# Changes to a Minibinder Against a Phage Tail Sheath gpL-like Protein

The target was a phage tail sheath gpL-like protein from Micrococcaceae, possibly a single domain of it.

Target sequence: MTEPGGFEQDGAALVDALNLTVLAVHGVSELFPPRSVAHSAADQLAAAIRGDEAPKLRTVLIEEYDGGVKVTARIGVEVAAKTPEVVTAVASAIRTFMASEIDEKVHCVASVQAVSIQ

Starting minibinder, the first reference: HKHHNFVLFTIEESPKGTRSFTIMANSLELFFYLYLQVKELIKGQRYREDFKRLKGGIFEIRIRVKKKPKKKQ

Modelled complex:
């Protein structure tokens, strides 16, 4: 029998471990503060351009829902790296981490966003 | 003259094997550059595209990649 997931009761440690996991992926230069996926992508982009965000920790966001969890990460990508490959690798790393460290029965959706403003 | 070019690139991946890419940019050059990279990444896979023009001169495309048919068990 598998215990209920520890992520409900120790979210800070889980988030710290996920942050390290994301930052370890080749091509990731940094984490940005997360945004809930409830906002449209256009609204997120407009807010980033305006600089209207309140200061927040540079960390992943874990959201629980009825069928599992969603992990959201906003990342910076190194100049020489190919963004689609990096974000895909980050998404895979998040899902692998959740399956191995928490419970492979937990349904995990990974949402990874790369941000570039020039 | 305070205009900045930007890109947001998102992947969403579910455990059932569906994968969704979203590209948003206010520059057609940046948009198309990333679009071609996604097309190379998913070469040979079935997918659907949904292109939109959003407010503020932003281009958006969503690319939903279908899981390949597979017999299991």

The structures and the effects on binding described here were all computed by prediction models, not measured, and real binding may differ.

1. The first variant carried Leu30Val, in the binder's first helix. The predicted affinity conferred by Leu30Val equalled that of the reference, which stayed as it was. Leu30 had made no steady contact with the target, and neither did Val30. Exchanging one aliphatic side chain for a slightly smaller one probably mattered little where neither was engaged.

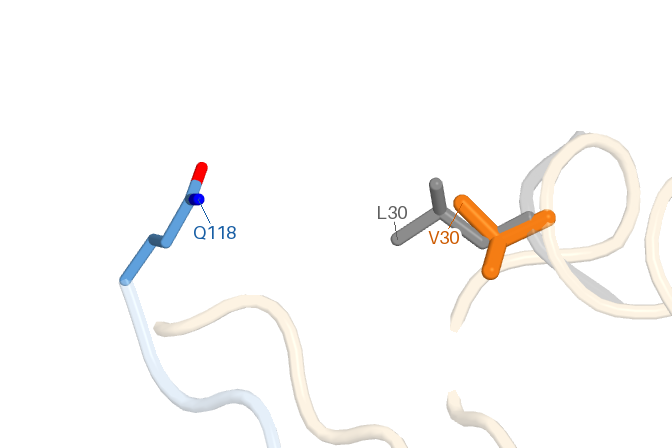
Leu30Val near target Gln118, with the old side chain in gray, the new one in orange and the target's residues in blue. The close-ups each come from a single predicted structure, whose polar contacts are dashed; a bond that most other predictions lack is treated as absent in the text.

2. The next variant carried Gln37Glu, also in the first helix. The predicted effect of Gln37Glu on binding, judged against the reference, was neutral, and the reference was kept. Gln37 had packed on the target's Pro84; Glu37 kept that contact and added one with Lys82. Opposite charges on Glu37 and Lys82 should be compatible, but the added contact brought no predicted gain.

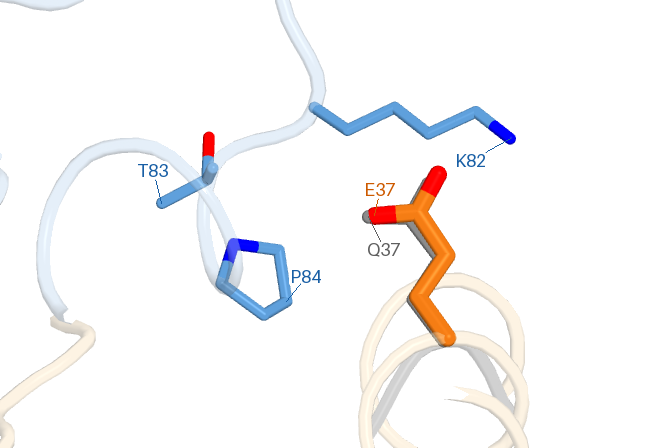
Gln37Glu beside target residues Lys82, Thr83 and Pro84.

3. Position 30 was then changed again, as Leu30Met. With Leu30Met applied, contact with the target was predicted to persist at about the same strength, so the reference did not change. Met30, like Leu30, made no steady contact. Elsewhere, the binder's Gln37 gained packing on Lys82 while its Thr10 lost packing on Gln113. Like Val30, Met30 kept the position nonpolar, which may be why so little changed.

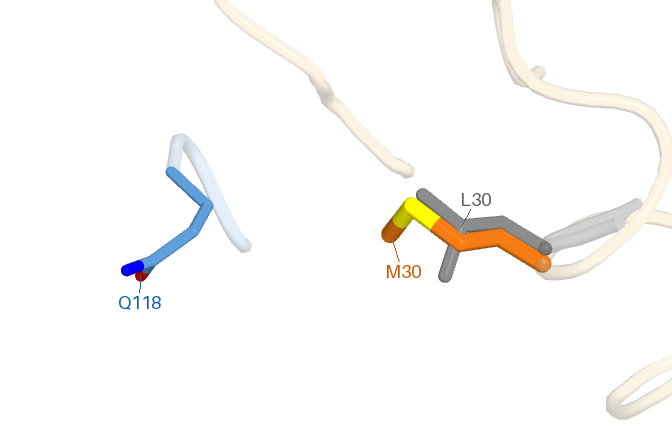
Leu30Met near target Gln118.

4. This variant combined Leu8Lys and Phe9Tyr, neighbors on the binder's first strand. The pair was best thought of as a downgrade to predicted binding, and it was not carried forward. Leu8 had packed on the target's Gln113 and Val115, and Phe9 on Thr83, Pro84 and Val87. The model could not place either new side chain with confidence. A charge at position 8 and an added hydroxyl at position 9 may both have suited these largely nonpolar surroundings poorly, but the two effects were not separated.

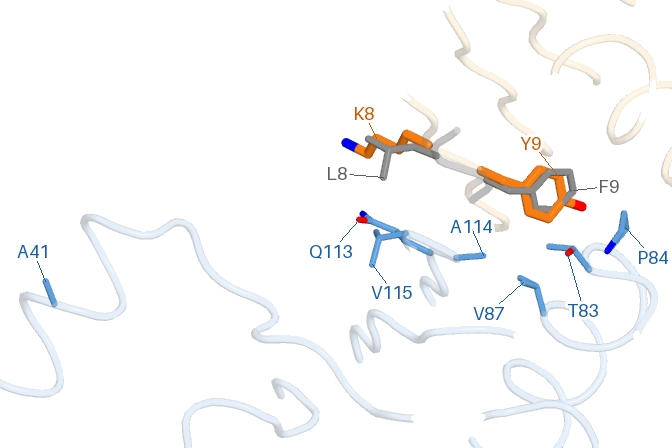
Leu8Lys and Phe9Tyr, with target residues Ala41, Thr83, Pro84, Val87, Gln113, Ala114 and Val115.

5. The next variant carried Glu12Arg, on the same strand. After Glu12Arg, the predicted affinity for the target was lower, and the reference was retained. Glu12 had formed a salt bridge with the target's Lys70 and packed on Val109; Arg12 had no reliable predicted position. The likely reason is charge: arginine and Lys70 are both positive, so attraction would have given way to repulsion.

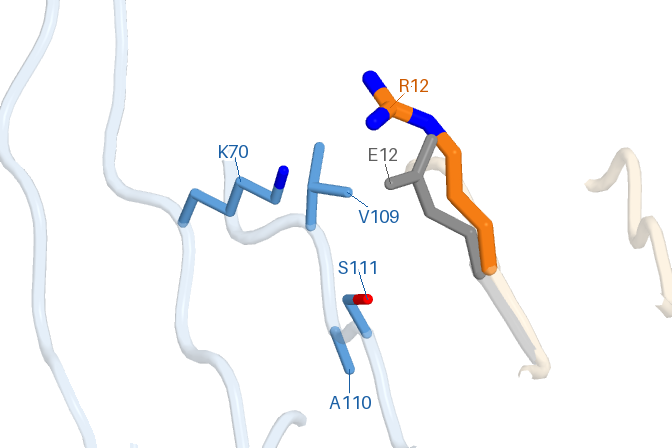
Glu12Arg facing target residues Lys70, Val109, Ala110 and Ser111.

6. Leu8Ile and Ser14Trp, both on the first strand, were made together. Binding-wise, this variant was predicted to be improved, and it became the new reference. Ile8 kept the packing on Gln113 and Val115 that Leu8 had made. Ser14 had only grazed the target's Arg95, Cys108 and Val109, whereas Trp14 packed on Val109. The large aromatic side chain may have made use of a surface that serine left mostly open, although the gain belongs to the pair and neither change was tested alone.

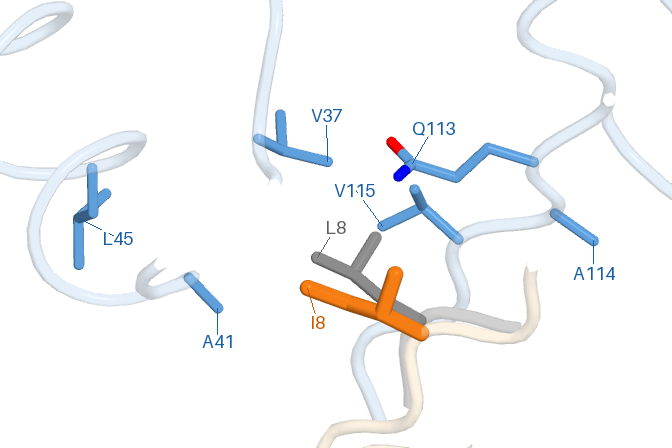
Leu8Ile among target residues Val37, Ala41, Leu45, Gln113, Ala114 and Val115.

7. To that reference was added Glu13Ile, on the first strand. The predicted affinity conferred by Glu13Ile exceeded that of the reference, so the change was kept. Glu13 had formed a salt bridge with the target's Arg95 and packed against it. Ile13 gave up the salt bridge but still packed on Arg95, added Ala91, and kept the backbone hydrogen bond with Ala110. An aliphatic side chain probably suited Ala91 better than a charged one.

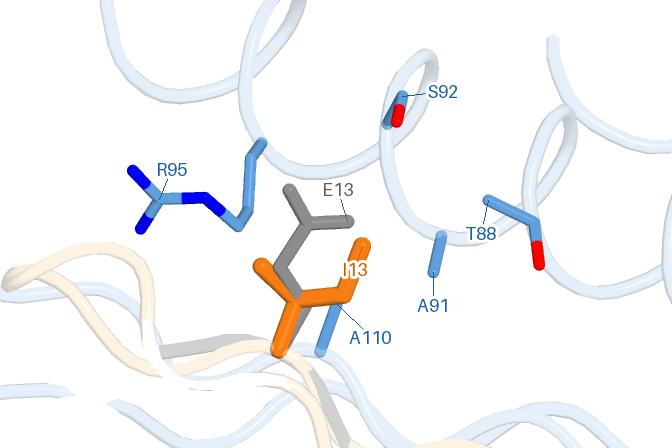
Glu13Ile beside target residues Thr88, Ala91, Ser92, Arg95 and Ala110.

8. The next change was Thr10Ile, again on the first strand. The predicted effect of Thr10Ile on binding, judged against the reference, was a large reduction, and the change was dropped. Thr10 had hydrogen-bonded to the target's Gln113; Ile10 packed on that residue instead, and the binder's Ile8 lost its packing on Val115. Isoleucine's side chain cannot hydrogen-bond, which probably left the polar Gln113 without a good partner.

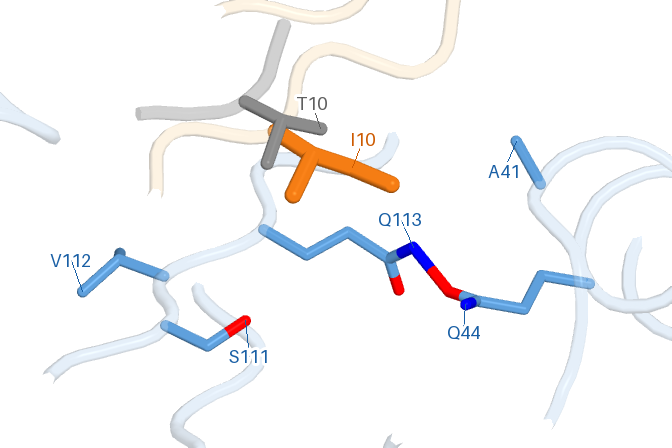
Thr10Ile near target residues Ala41, Gln44, Ser111, Val112 and Gln113.

9. Phe6Leu came next, near the start of the first strand. With Phe6Leu applied, contact with the target was predicted to weaken greatly, and the reference stood. Phe6 had packed on the target's Ile117, while Leu6 packed on Leu45. The backbone hydrogen bonds from the binder's Asn5 and Val7 to Gln118 and Ser116 were also lost. Leucine is nonpolar too, so the loss of size and aromaticity may have mattered here.

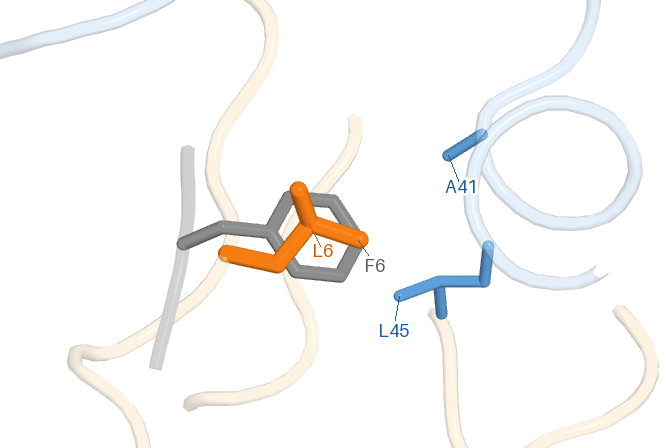
Phe6Leu near target residues Ala41 and Leu45, with the old binder laid onto the new pose.

10. Trp14Asp on the first strand was paired with Val38Phe on the first helix. The pair was best thought of as a severe downgrade to predicted binding, and it was not kept. Trp14 had packed on Val109, but Asp14 made only slight contact with that region. Phe38 still packed on the target's Pro84, as Val38 had. A small, charged side chain was probably a poor substitute for tryptophan against Val109, but the share owed to Val38Phe is unknown.

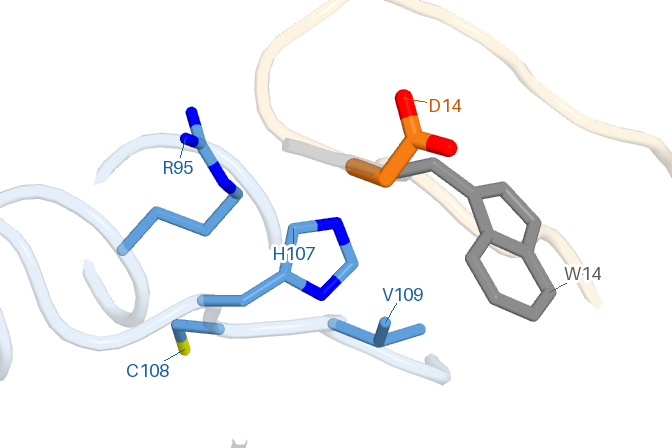
Trp14Asp near target residues Arg95, His107, Cys108 and Val109.

11. The first helix was changed again, by Leu41Glu. After Leu41Glu, the predicted affinity for the target was far lower, and the reference remained. Leu41 had packed on Pro84, whereas Glu41 only brushed Pro84 and Thr88. The binder's Leu34 also lost its contact with Pro84. A charged side chain was probably ill suited to replace a nonpolar one against proline.

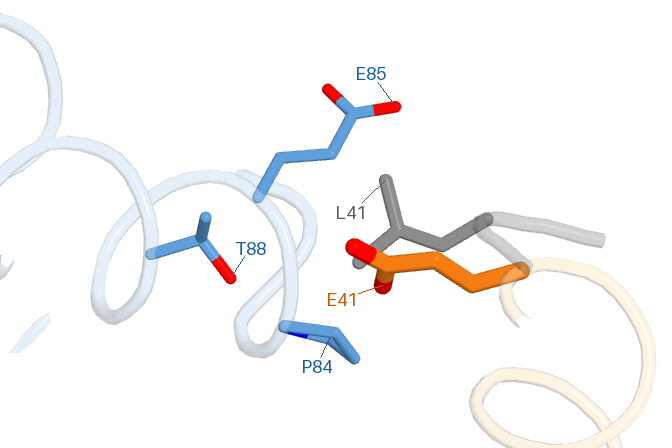
Leu41Glu near target residues Pro84, Glu85 and Thr88.

12. Glu12Asp on the strand was combined with Gln37Asn on the helix. Binding-wise, this variant was predicted to be severely impaired, and it was set aside. Glu12 had held a salt bridge with Lys70 and a hydrogen bond to Ser111, while Gln37 had packed on Lys82 and Pro84. Neither replacement was placed reliably. Both new side chains are shorter versions of the old ones, so reach may have been the problem, though the two changes cannot be told apart.

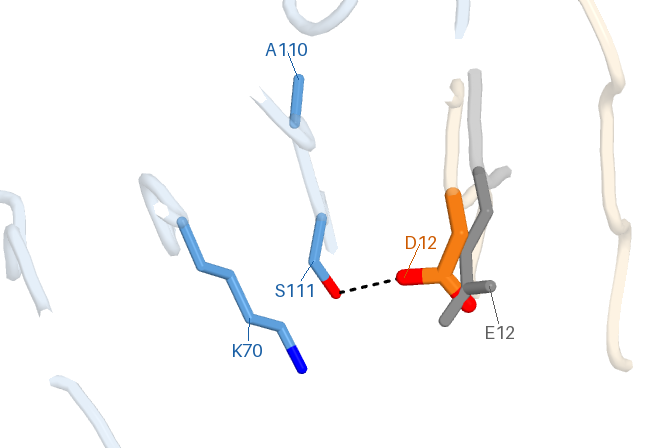
Glu12Asp facing target residues Lys70, Ala110 and Ser111.

13. Asn5Asp and Phe6Gln were made together at the start of the strand. The predicted affinity conferred by the pair trailed that of the reference, which was kept. Asp5 lost the backbone hydrogen bond with Gln118, and Gln6 barely met Leu45 where Phe6 had packed on Ile117. Several new contacts formed elsewhere without rescuing the prediction. Replacing an aromatic side chain with a polar one may have contributed, but the pair leaves the cause open.

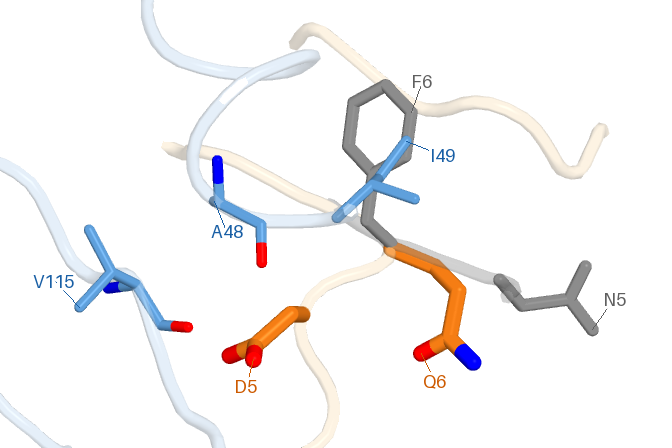
Asn5Asp and Phe6Gln near target residues Ala48, Ile49 and Val115, with the old binder laid onto the new pose.

14. Position 12 was changed once more, as Glu12Leu. The predicted effect of Glu12Leu on binding, judged against the reference, was a large reduction, and Glu12 stayed. Its salt bridge with Lys70 and hydrogen bond to Ser111 had no counterpart in the variant, where Leu12 could not be placed confidently. Leucine carries no charge to offer Lys70, the likeliest reason for the loss.

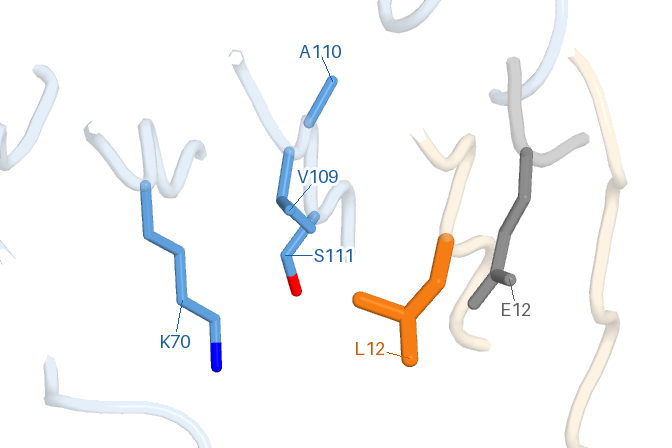
Glu12Leu facing target residues Lys70, Val109, Ala110 and Ser111.

15. The next variant carried Val7Ile, on the first strand. With Val7Ile applied, contact with the target was predicted to weaken, and the reference was unchanged. Val7 had shared a backbone hydrogen bond with Ser116; Ile7 only skimmed Ala114, Val115 and Ile117. Contacts made by the binder's Asn5, Phe6 and Ile8 were lost as well. The added bulk may have disturbed the strand's pairing, since the nonpolar character was the same.

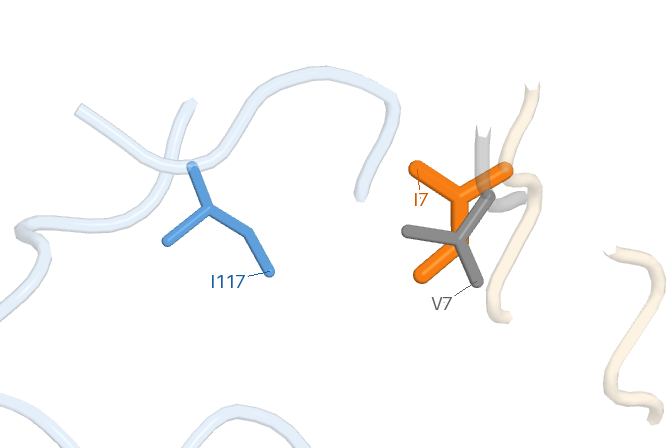
Val7Ile near target Ile117, with the old binder laid onto the new pose.

16. Phe6Tyr on the strand was paired with Gln37Glu on the helix. The pair was best thought of as a downgrade to predicted binding, and the reference was retained. Tyr6 lost the packing on Ile117 and touched Val115 and Ser116 only lightly. Glu37 still packed on Pro84 but no longer on Lys82. Gln37Glu had been neutral alone in the starting design, so tyrosine's polar hydroxyl is the likelier culprit, though this is not proven.

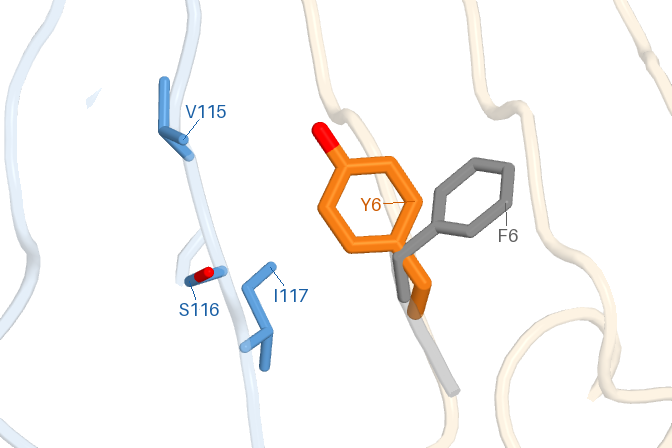
Phe6Tyr near target residues Val115, Ser116 and Ile117.

17. Ile13Arg on the strand was combined with Leu41Ala on the helix. After this pair of changes, the predicted affinity for the target was far lower, and neither was kept. Ile13 had packed on Ala91 and Arg95, and Leu41 on Pro84; the model found no dependable position for either replacement. Arg13 would have brought a second positive charge near Arg95, and Ala41 offered less nonpolar surface, but their shares cannot be divided.

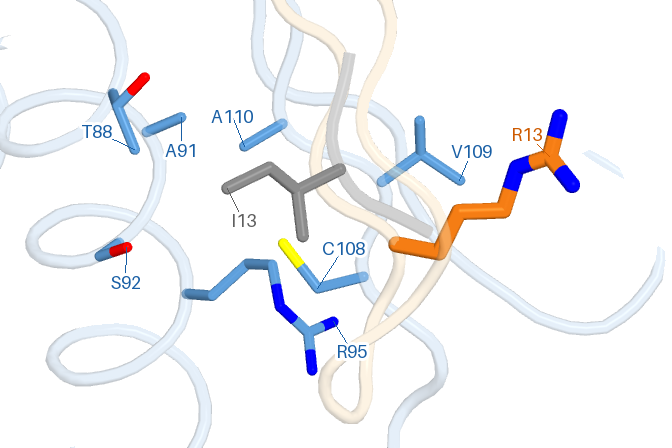
Ile13Arg near target residues Thr88, Ala91, Ser92, Arg95, Cys108, Val109 and Ala110, with the variant laid onto the earlier design's pose.

18. Phe9Leu was then made on the first strand. Binding-wise, the Phe9Leu variant was predicted to be greatly improved, and it became the reference. Leu9 kept every contact of Phe9: packing on Thr83, Pro84 and Val87, and the backbone hydrogen bond with Ala114. A few contacts elsewhere were even lost, so the contacts do not explain the gain. A smaller, nonaromatic side chain may simply have fitted better.

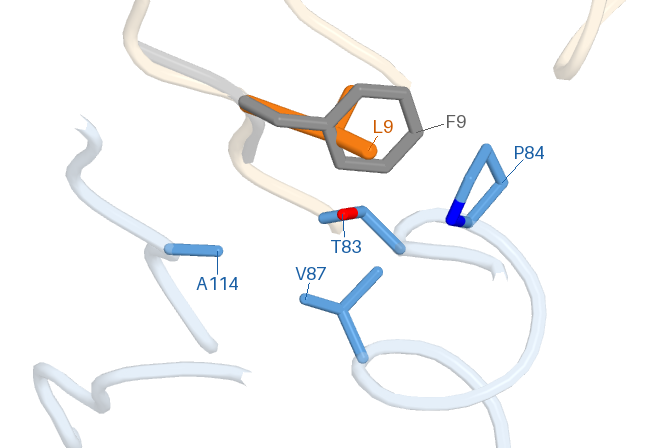
Phe9Leu beside target residues Thr83, Pro84, Val87 and Ala114.

The overall best was therefore this last reference, which joined Leu8Ile, Phe9Leu, Glu13Ile and Ser14Trp and was predicted to bind far better than the starting design.

Best design: HKHHNFVILTIEIWPKGTRSFTIMANSLELFFYLYLQVKELIKGQRYREDFKRLKGGIFEIRIRVKKKPKKKQ

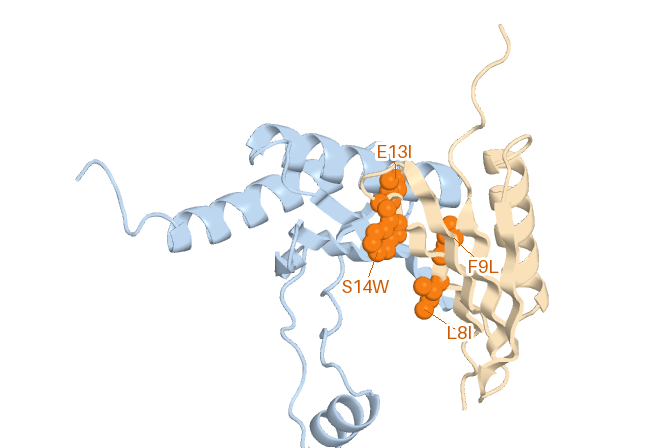
The whole final complex, with the target in pale blue, the binder in pale orange, and the side chains that differ from the start as orange spheres.

For this target, the predictions favor a binder strand that pairs by backbone hydrogen bonds with the target strand running from Ala110 to Gln118, supported by a helix against Pro84. Along the binder strand, they favor aliphatic side chains at positions 8, 9 and 13, facing Gln113 and Val115, the Thr83 to Val87 stretch, and Ala91 with Arg95. Threonine is favored at position 10, where it can hydrogen-bond to Gln113, and glutamate at position 12, opposite Lys70: arginine and leucine each fared worse there, as did aspartate in a paired change. Valine is preferred to isoleucine at position 7. Phenylalanine is preferred at position 6, where leucine alone and two paired replacements all lost ground, even though Phe6 shows no steady contact in the final model. Tryptophan at position 14 looks useful against Val109, but it was only ever tested alongside other changes.

On the helix, the predictions favor leucine at position 41 against Pro84, while position 30 tolerated other nonpolar side chains and position 37 accepted glutamate in the starting design. The main things to avoid are a positive charge facing Lys70, a negative charge against Pro84, and the loss of the polar partner for Gln113. Lysine at position 8 and arginine at position 13 are also best avoided, with less certainty, because each was tested only in a pair.